Interviewer: The target is a tRNA modification protein from Halapricum desulfuricans.

Target sequence: MTEAASEMDLDTLARVVTYQFGPDGAALFDDPDLEITRSTSGRPRQIIAPDGRLVTYSTTGRFTLGLAGGRRLHESLPHPDYRIVVGDESEPFVRDGKNVFAKFVREVDPNVRPGDEVLVTHHRGDLLAVGRAELPAGDMLDFETGMAVAVRDGAED

Starting binder: DEERELALQYYAQKLFKLMLKAGFPEKTQKKVFKAYKKVMKAEDEEESEEAAEELLKLLREVIKAAKEKGLGLDFSEIYDDIKEALFN

Designer: All structures and binding effects here come from computation rather than measurement.

Interviewer: What happens with p.Gln9Ala, p.Leu20Ile and p.Tyr36Lys in the binder?

Designer: They are expected to reduce affinity sharply from the starting baseline. Originally, Gln9 touches target Lys98 and Phe101 and hydrogen-bonds to the Asn99 backbone, Leu20 meets target Asp88 and Glu89, and Tyr36 rests against target Phe93. The variant has no reliable placement. Losing the amide and the aromatic ring could both matter.

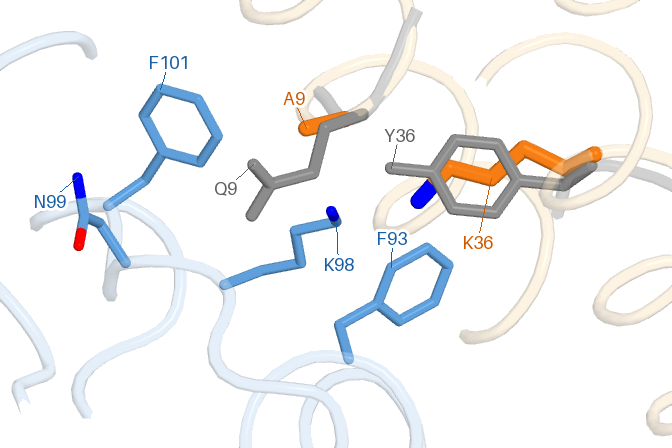
Mutations p.Gln9Ala and p.Tyr36Lys overlaid on the baseline pose, with old side chains gray, new ones orange, and target Phe93, Lys98, Asn99 and Phe101 blue. Throughout, dashed lines are the polar contacts of just the one model drawn; the description keeps to bonds found in a majority of the models.

Interviewer: And p.Lys17Arg with p.Tyr36Arg?

Designer: This pair is also expected to reduce affinity greatly, and its binding position is uncertain. Lys17 lies against target Glu89, and arginine preserves its charge. Both variants so far put a positive charge in place of Tyr36, suggesting that target Phe93 prefers a ring, though neither isolates that change.

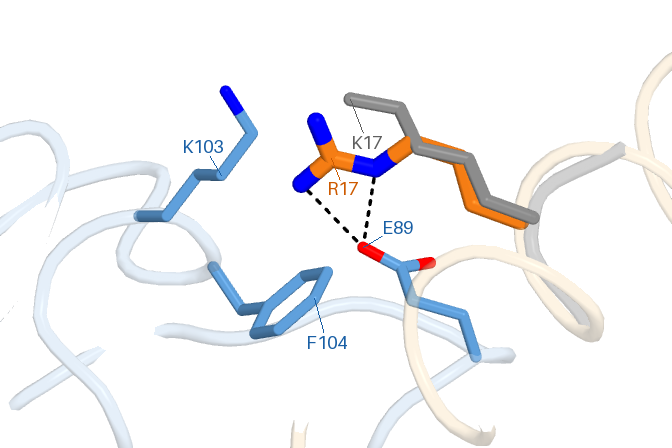
Mutation p.Lys17Arg with target Glu89, Lys103 and Phe104.

Interviewer: How about p.Phe16Trp, p.Leu20Ile and p.Phe33Tyr?

Designer: Reduced affinity is expected. Trp16 keeps the contacts with target Glu89, Pro92 and Phe93, and Ile20 keeps those with Asp88 and Glu89. Tyr33 adds hydrogen bonds to target Asp96 and the Pro92 backbone, but no longer packs against Asp96. Tryptophan may be too bulky, though the contacts identify no culprit.

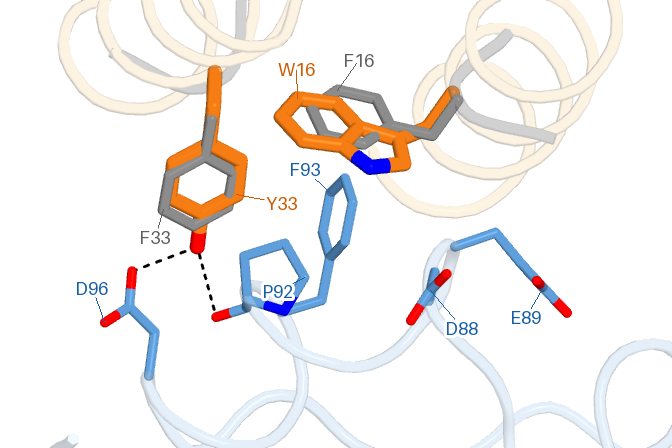
Mutations p.Phe33Tyr and p.Phe16Trp with target Asp88, Glu89, Pro92, Phe93 and Asp96.

Interviewer: What do p.Leu6Ala and p.Gln13Leu do on the first helix?

Designer: They are expected to reduce affinity severely, leaving no dependable pose. Leu6 only grazes target Phe101, whereas Gln13 hydrogen-bonds to target Ser90 and contacts Phe93 and Phe104. Leucine cannot form that bond, making position 13 the likelier cause.

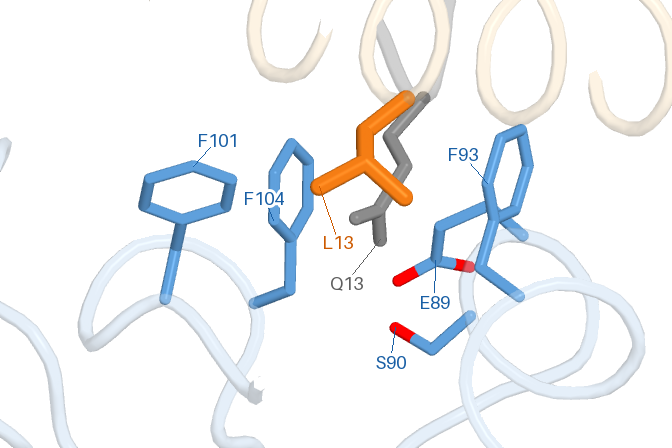
Mutation p.Gln13Leu overlaid on the baseline pose, with target Glu89, Ser90, Phe93, Phe101 and Phe104.

Interviewer: What about p.Phe16Met on that helix?

Designer: It is expected to enhance affinity, and becomes the baseline. Methionine still touches target Glu89 and Phe93 but gives up Pro92. A flexible, nonpolar chain may settle here more comfortably than a rigid ring.

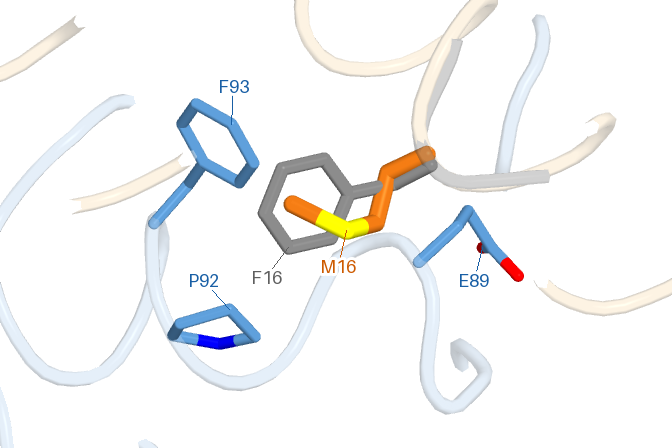
Mutation p.Phe16Met with target Glu89, Pro92 and Phe93.

Interviewer: And p.Leu8Phe with p.Tyr10Ile?

Designer: Together they are expected to reduce affinity substantially. Position 8 has no lasting target contact either way. Tyr10 reaches target Phe101, Lys103 and Phe104, while Ile10 retains only Phe101. Binder Lys14 also comes against target Lys103, bringing like charges together. Either mutation could be responsible.

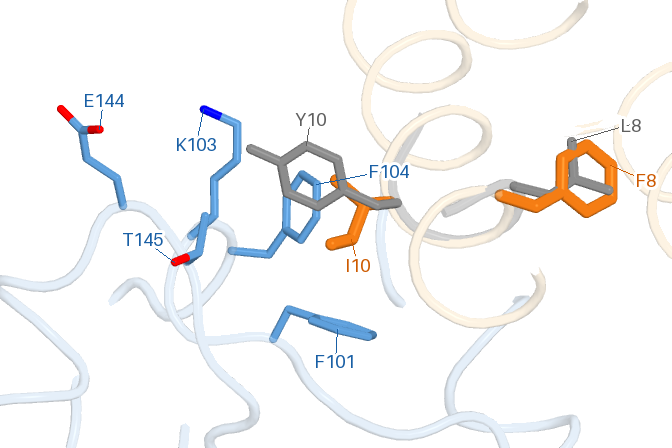
Mutations p.Tyr10Ile and p.Leu8Phe with target Phe101, Lys103, Phe104, Glu144 and Thr145.

Interviewer: How do p.Tyr10Val, p.Ala12Ser and p.Met16Asn fare?

Designer: They are expected to reduce affinity drastically, and no convincing complex emerges. In the baseline, Ala12 and Met16 both touch target Phe93. Making them polar while shrinking Tyr10 plausibly strips nonpolar cover from the target's aromatic rings.

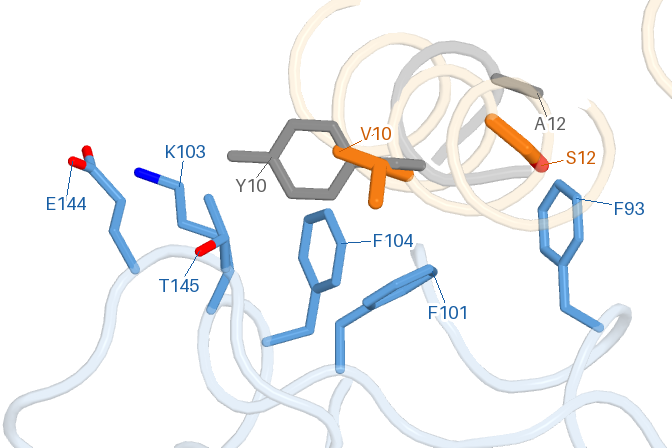
Mutations p.Tyr10Val and p.Ala12Ser overlaid on the baseline pose, with target Phe93, Phe101, Lys103, Phe104, Glu144 and Thr145.

Interviewer: What comes of p.Leu6Asp and p.Lys37Arg?

Designer: Enhanced affinity is expected, so both join the baseline. Asp6 touches target Phe101, as leucine does. On the second helix, Arg37 preserves lysine's packing and salt bridge with target Asp96. Arginine's broad charged group may suit that carboxylate, but the unchanged contacts don't reveal which mutation helps.

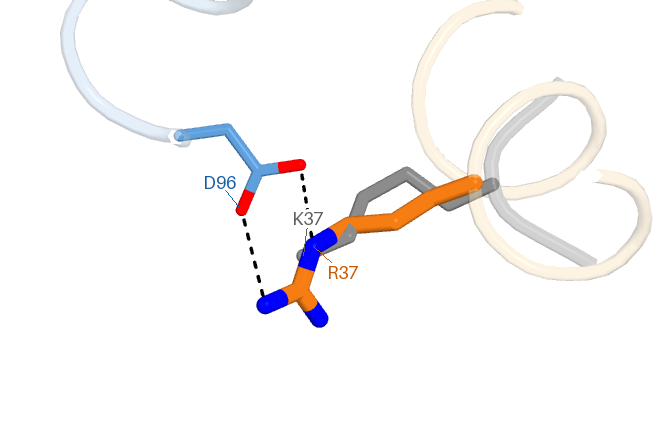
Mutation p.Lys37Arg with target Asp96.

Interviewer: And p.Gln13Thr alone?

Designer: That is expected to reduce affinity steeply. Threonine keeps target Phe93 and Phe104 and adds Glu89, but loses the hydrogen bond to Ser90. With the leucine variant, this suggests the site needs both glutamine's reach and its polar tip.

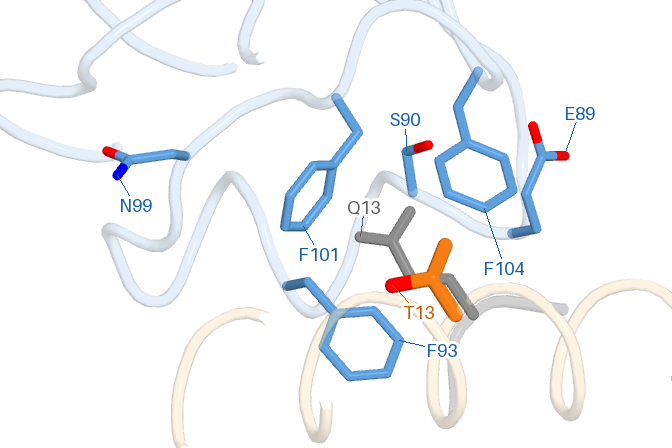
Mutation p.Gln13Thr with target Glu89, Ser90, Phe93, Asn99, Phe101 and Phe104.

Interviewer: What about p.Lys14Arg with p.Arg37Glu?

Designer: The combination is expected to reduce affinity heavily, and the binder cannot be placed with confidence. Baseline Lys14 touches target Phe104, while Arg37 pairs with target Asp96. Glutamate would turn that attraction into repulsion, a likely explanation, although Arg14 may contribute.

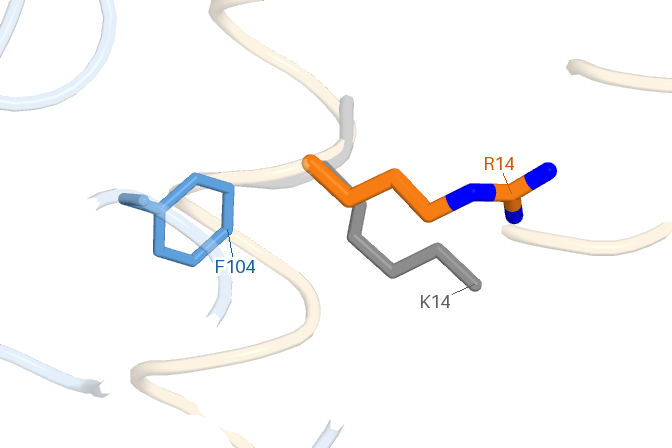
Mutation p.Lys14Arg overlaid on the baseline pose, with target Phe104.

Interviewer: What does p.Ile63Val do on the third helix?

Designer: It is expected to reduce affinity. Neither residue consistently touches the target, so interface contacts don't explain this. Removing a methyl group might loosen the binder's own packing.

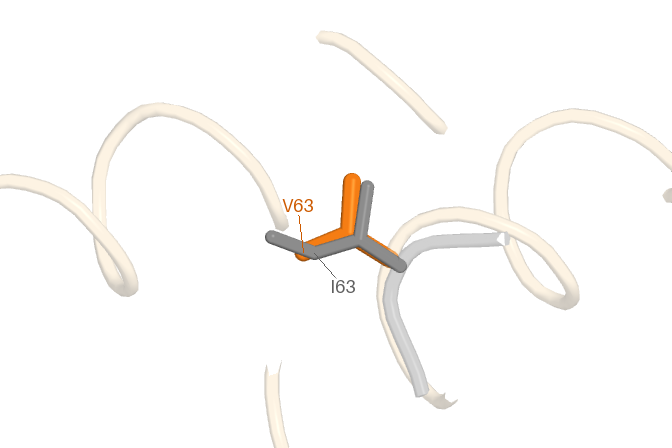
Mutation p.Ile63Val, with no target residue near enough to draw.

Interviewer: And p.Tyr10His with p.Met16Gln?

Designer: Greatly reduced affinity is expected, with no trustworthy pose. Tyr10 lies against target Phe101, Lys103 and Phe104, and Met16 against target Glu89 and Phe93. Both replacements are more polar and may suit those rings poorly.

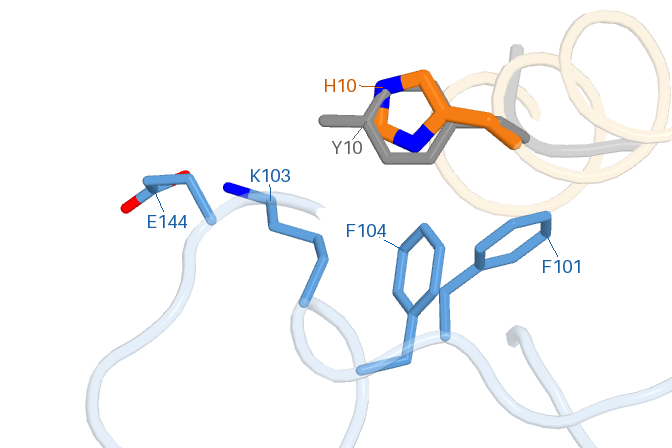
Mutation p.Tyr10His overlaid on the baseline pose, with target Phe101, Lys103, Phe104 and Glu144.

Interviewer: How does p.Tyr10Ile fare by itself?

Designer: It is expected to enhance affinity and enters the baseline. This time isoleucine contacts both target Phe101 and Phe104, a plausible nonpolar fit. It lets go of target Lys103, which binder Lys14 again approaches despite their matching charges. The earlier loss may therefore reflect p.Leu8Phe, though the baseline has also changed at positions 6 and 37.

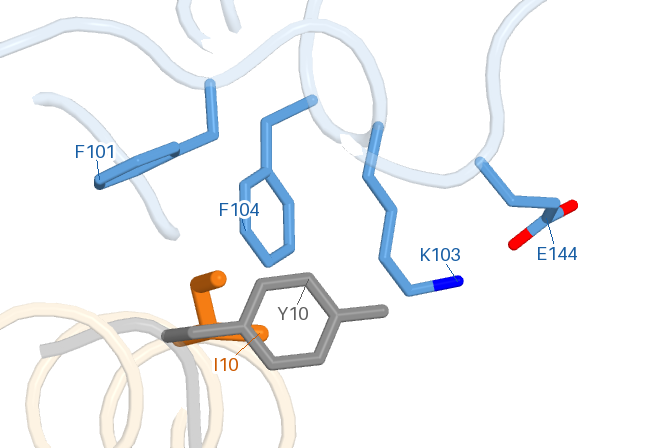
Mutation p.Tyr10Ile with target Phe101, Lys103, Phe104 and Glu144.

Interviewer: What happens with p.Lys14Glu, p.Lys41Arg and p.Leu73Pro?

Designer: The trio is expected to enhance affinity, and all three carry forward. Glu14 replaces the like-charge encounter with a salt bridge to target Lys103 and still touches Phe104. Arg41 forms a bridge to target Asp96, where lysine has no stable contact. Position 73, in the fourth helix, has no persistent target contact before or after. Better charge matching probably helps, but individual contributions are unresolved.

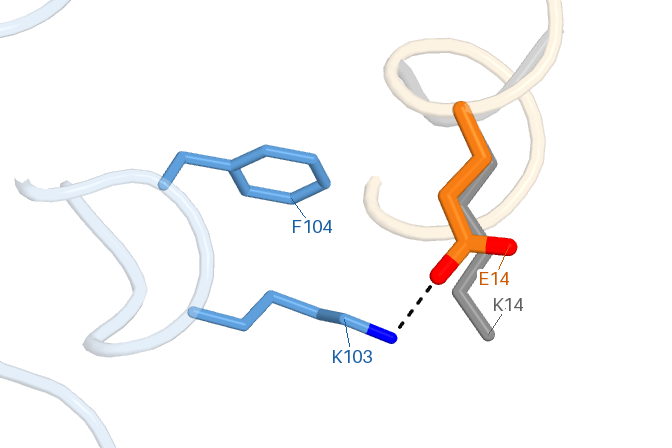
Mutation p.Lys14Glu with target Lys103 and Phe104.

Interviewer: And p.Phe33Tyr on its own?

Designer: It is expected to reduce affinity, so Phe33 stays. Tyrosine keeps the packing against target Pro92, Phe93 and Asp96 and adds hydrogen bonds to Asp96 and the Pro92 backbone. Binder Gln9 also gains contact with target Phe93. These gains don't explain the loss; perhaps burying the hydroxyl costs more than its bonds repay.

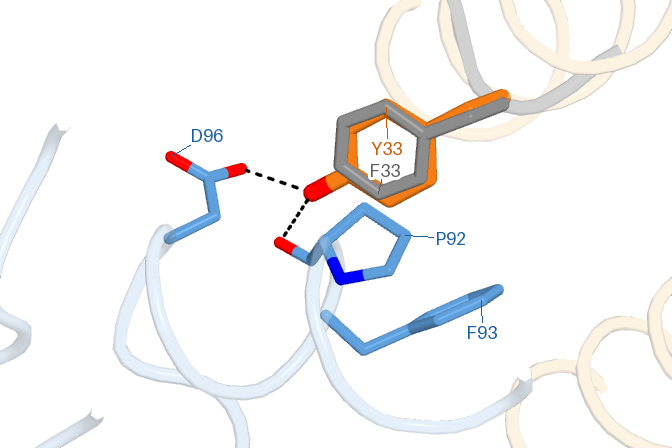
Mutation p.Phe33Tyr with target Pro92, Phe93 and Asp96.

Interviewer: Which design comes out best overall?

Designer: The one combining p.Leu6Asp, p.Tyr10Ile, p.Lys14Glu, p.Phe16Met, p.Lys37Arg, p.Lys41Arg and p.Leu73Pro. It has a confidently modelled interface and is expected to enhance affinity greatly over the start.

Final binder: DEEREDALQIYAQELMKLMLKAGFPEKTQKKVFKAYRKVMRAEDEEESEEAAEELLKLLREVIKAAKEKGLGPDFSEIYDDIKEALFN

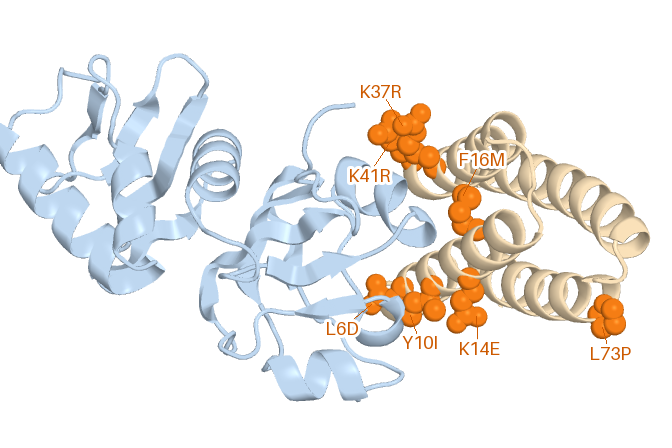
The final complex, with the target pale blue, the binder pale orange and side chains differing from the start as orange spheres.

Interviewer: What does this target want from a binder?

Designer: The predictions favor nonpolar cover for its aromatic rings: binder Ile10 against target Phe101 and Phe104, and binder Ala12, Phe33 and Tyr36 around target Phe93. Flexible methionine suits position 16, although it ends up touching only target Glu89, beside binder Lys17 and Leu20.

They also favor well-placed polar groups. Binder Gln13 bonds to target Ser90, and binder Gln9 to the target's Asn99 backbone. Binder Glu14 complements target Lys103, while arginines at 37 and 41 flank target Asp96, with Arg41 holding the final salt bridge.

The predictions argue against shortening Gln13, adding a hydroxyl to Phe33 or trimming Ile63. Less certainly, because these changes come in combinations, they disfavor polar replacements at 10, 12 and 16, positive charge at 36 and negative charge at 37.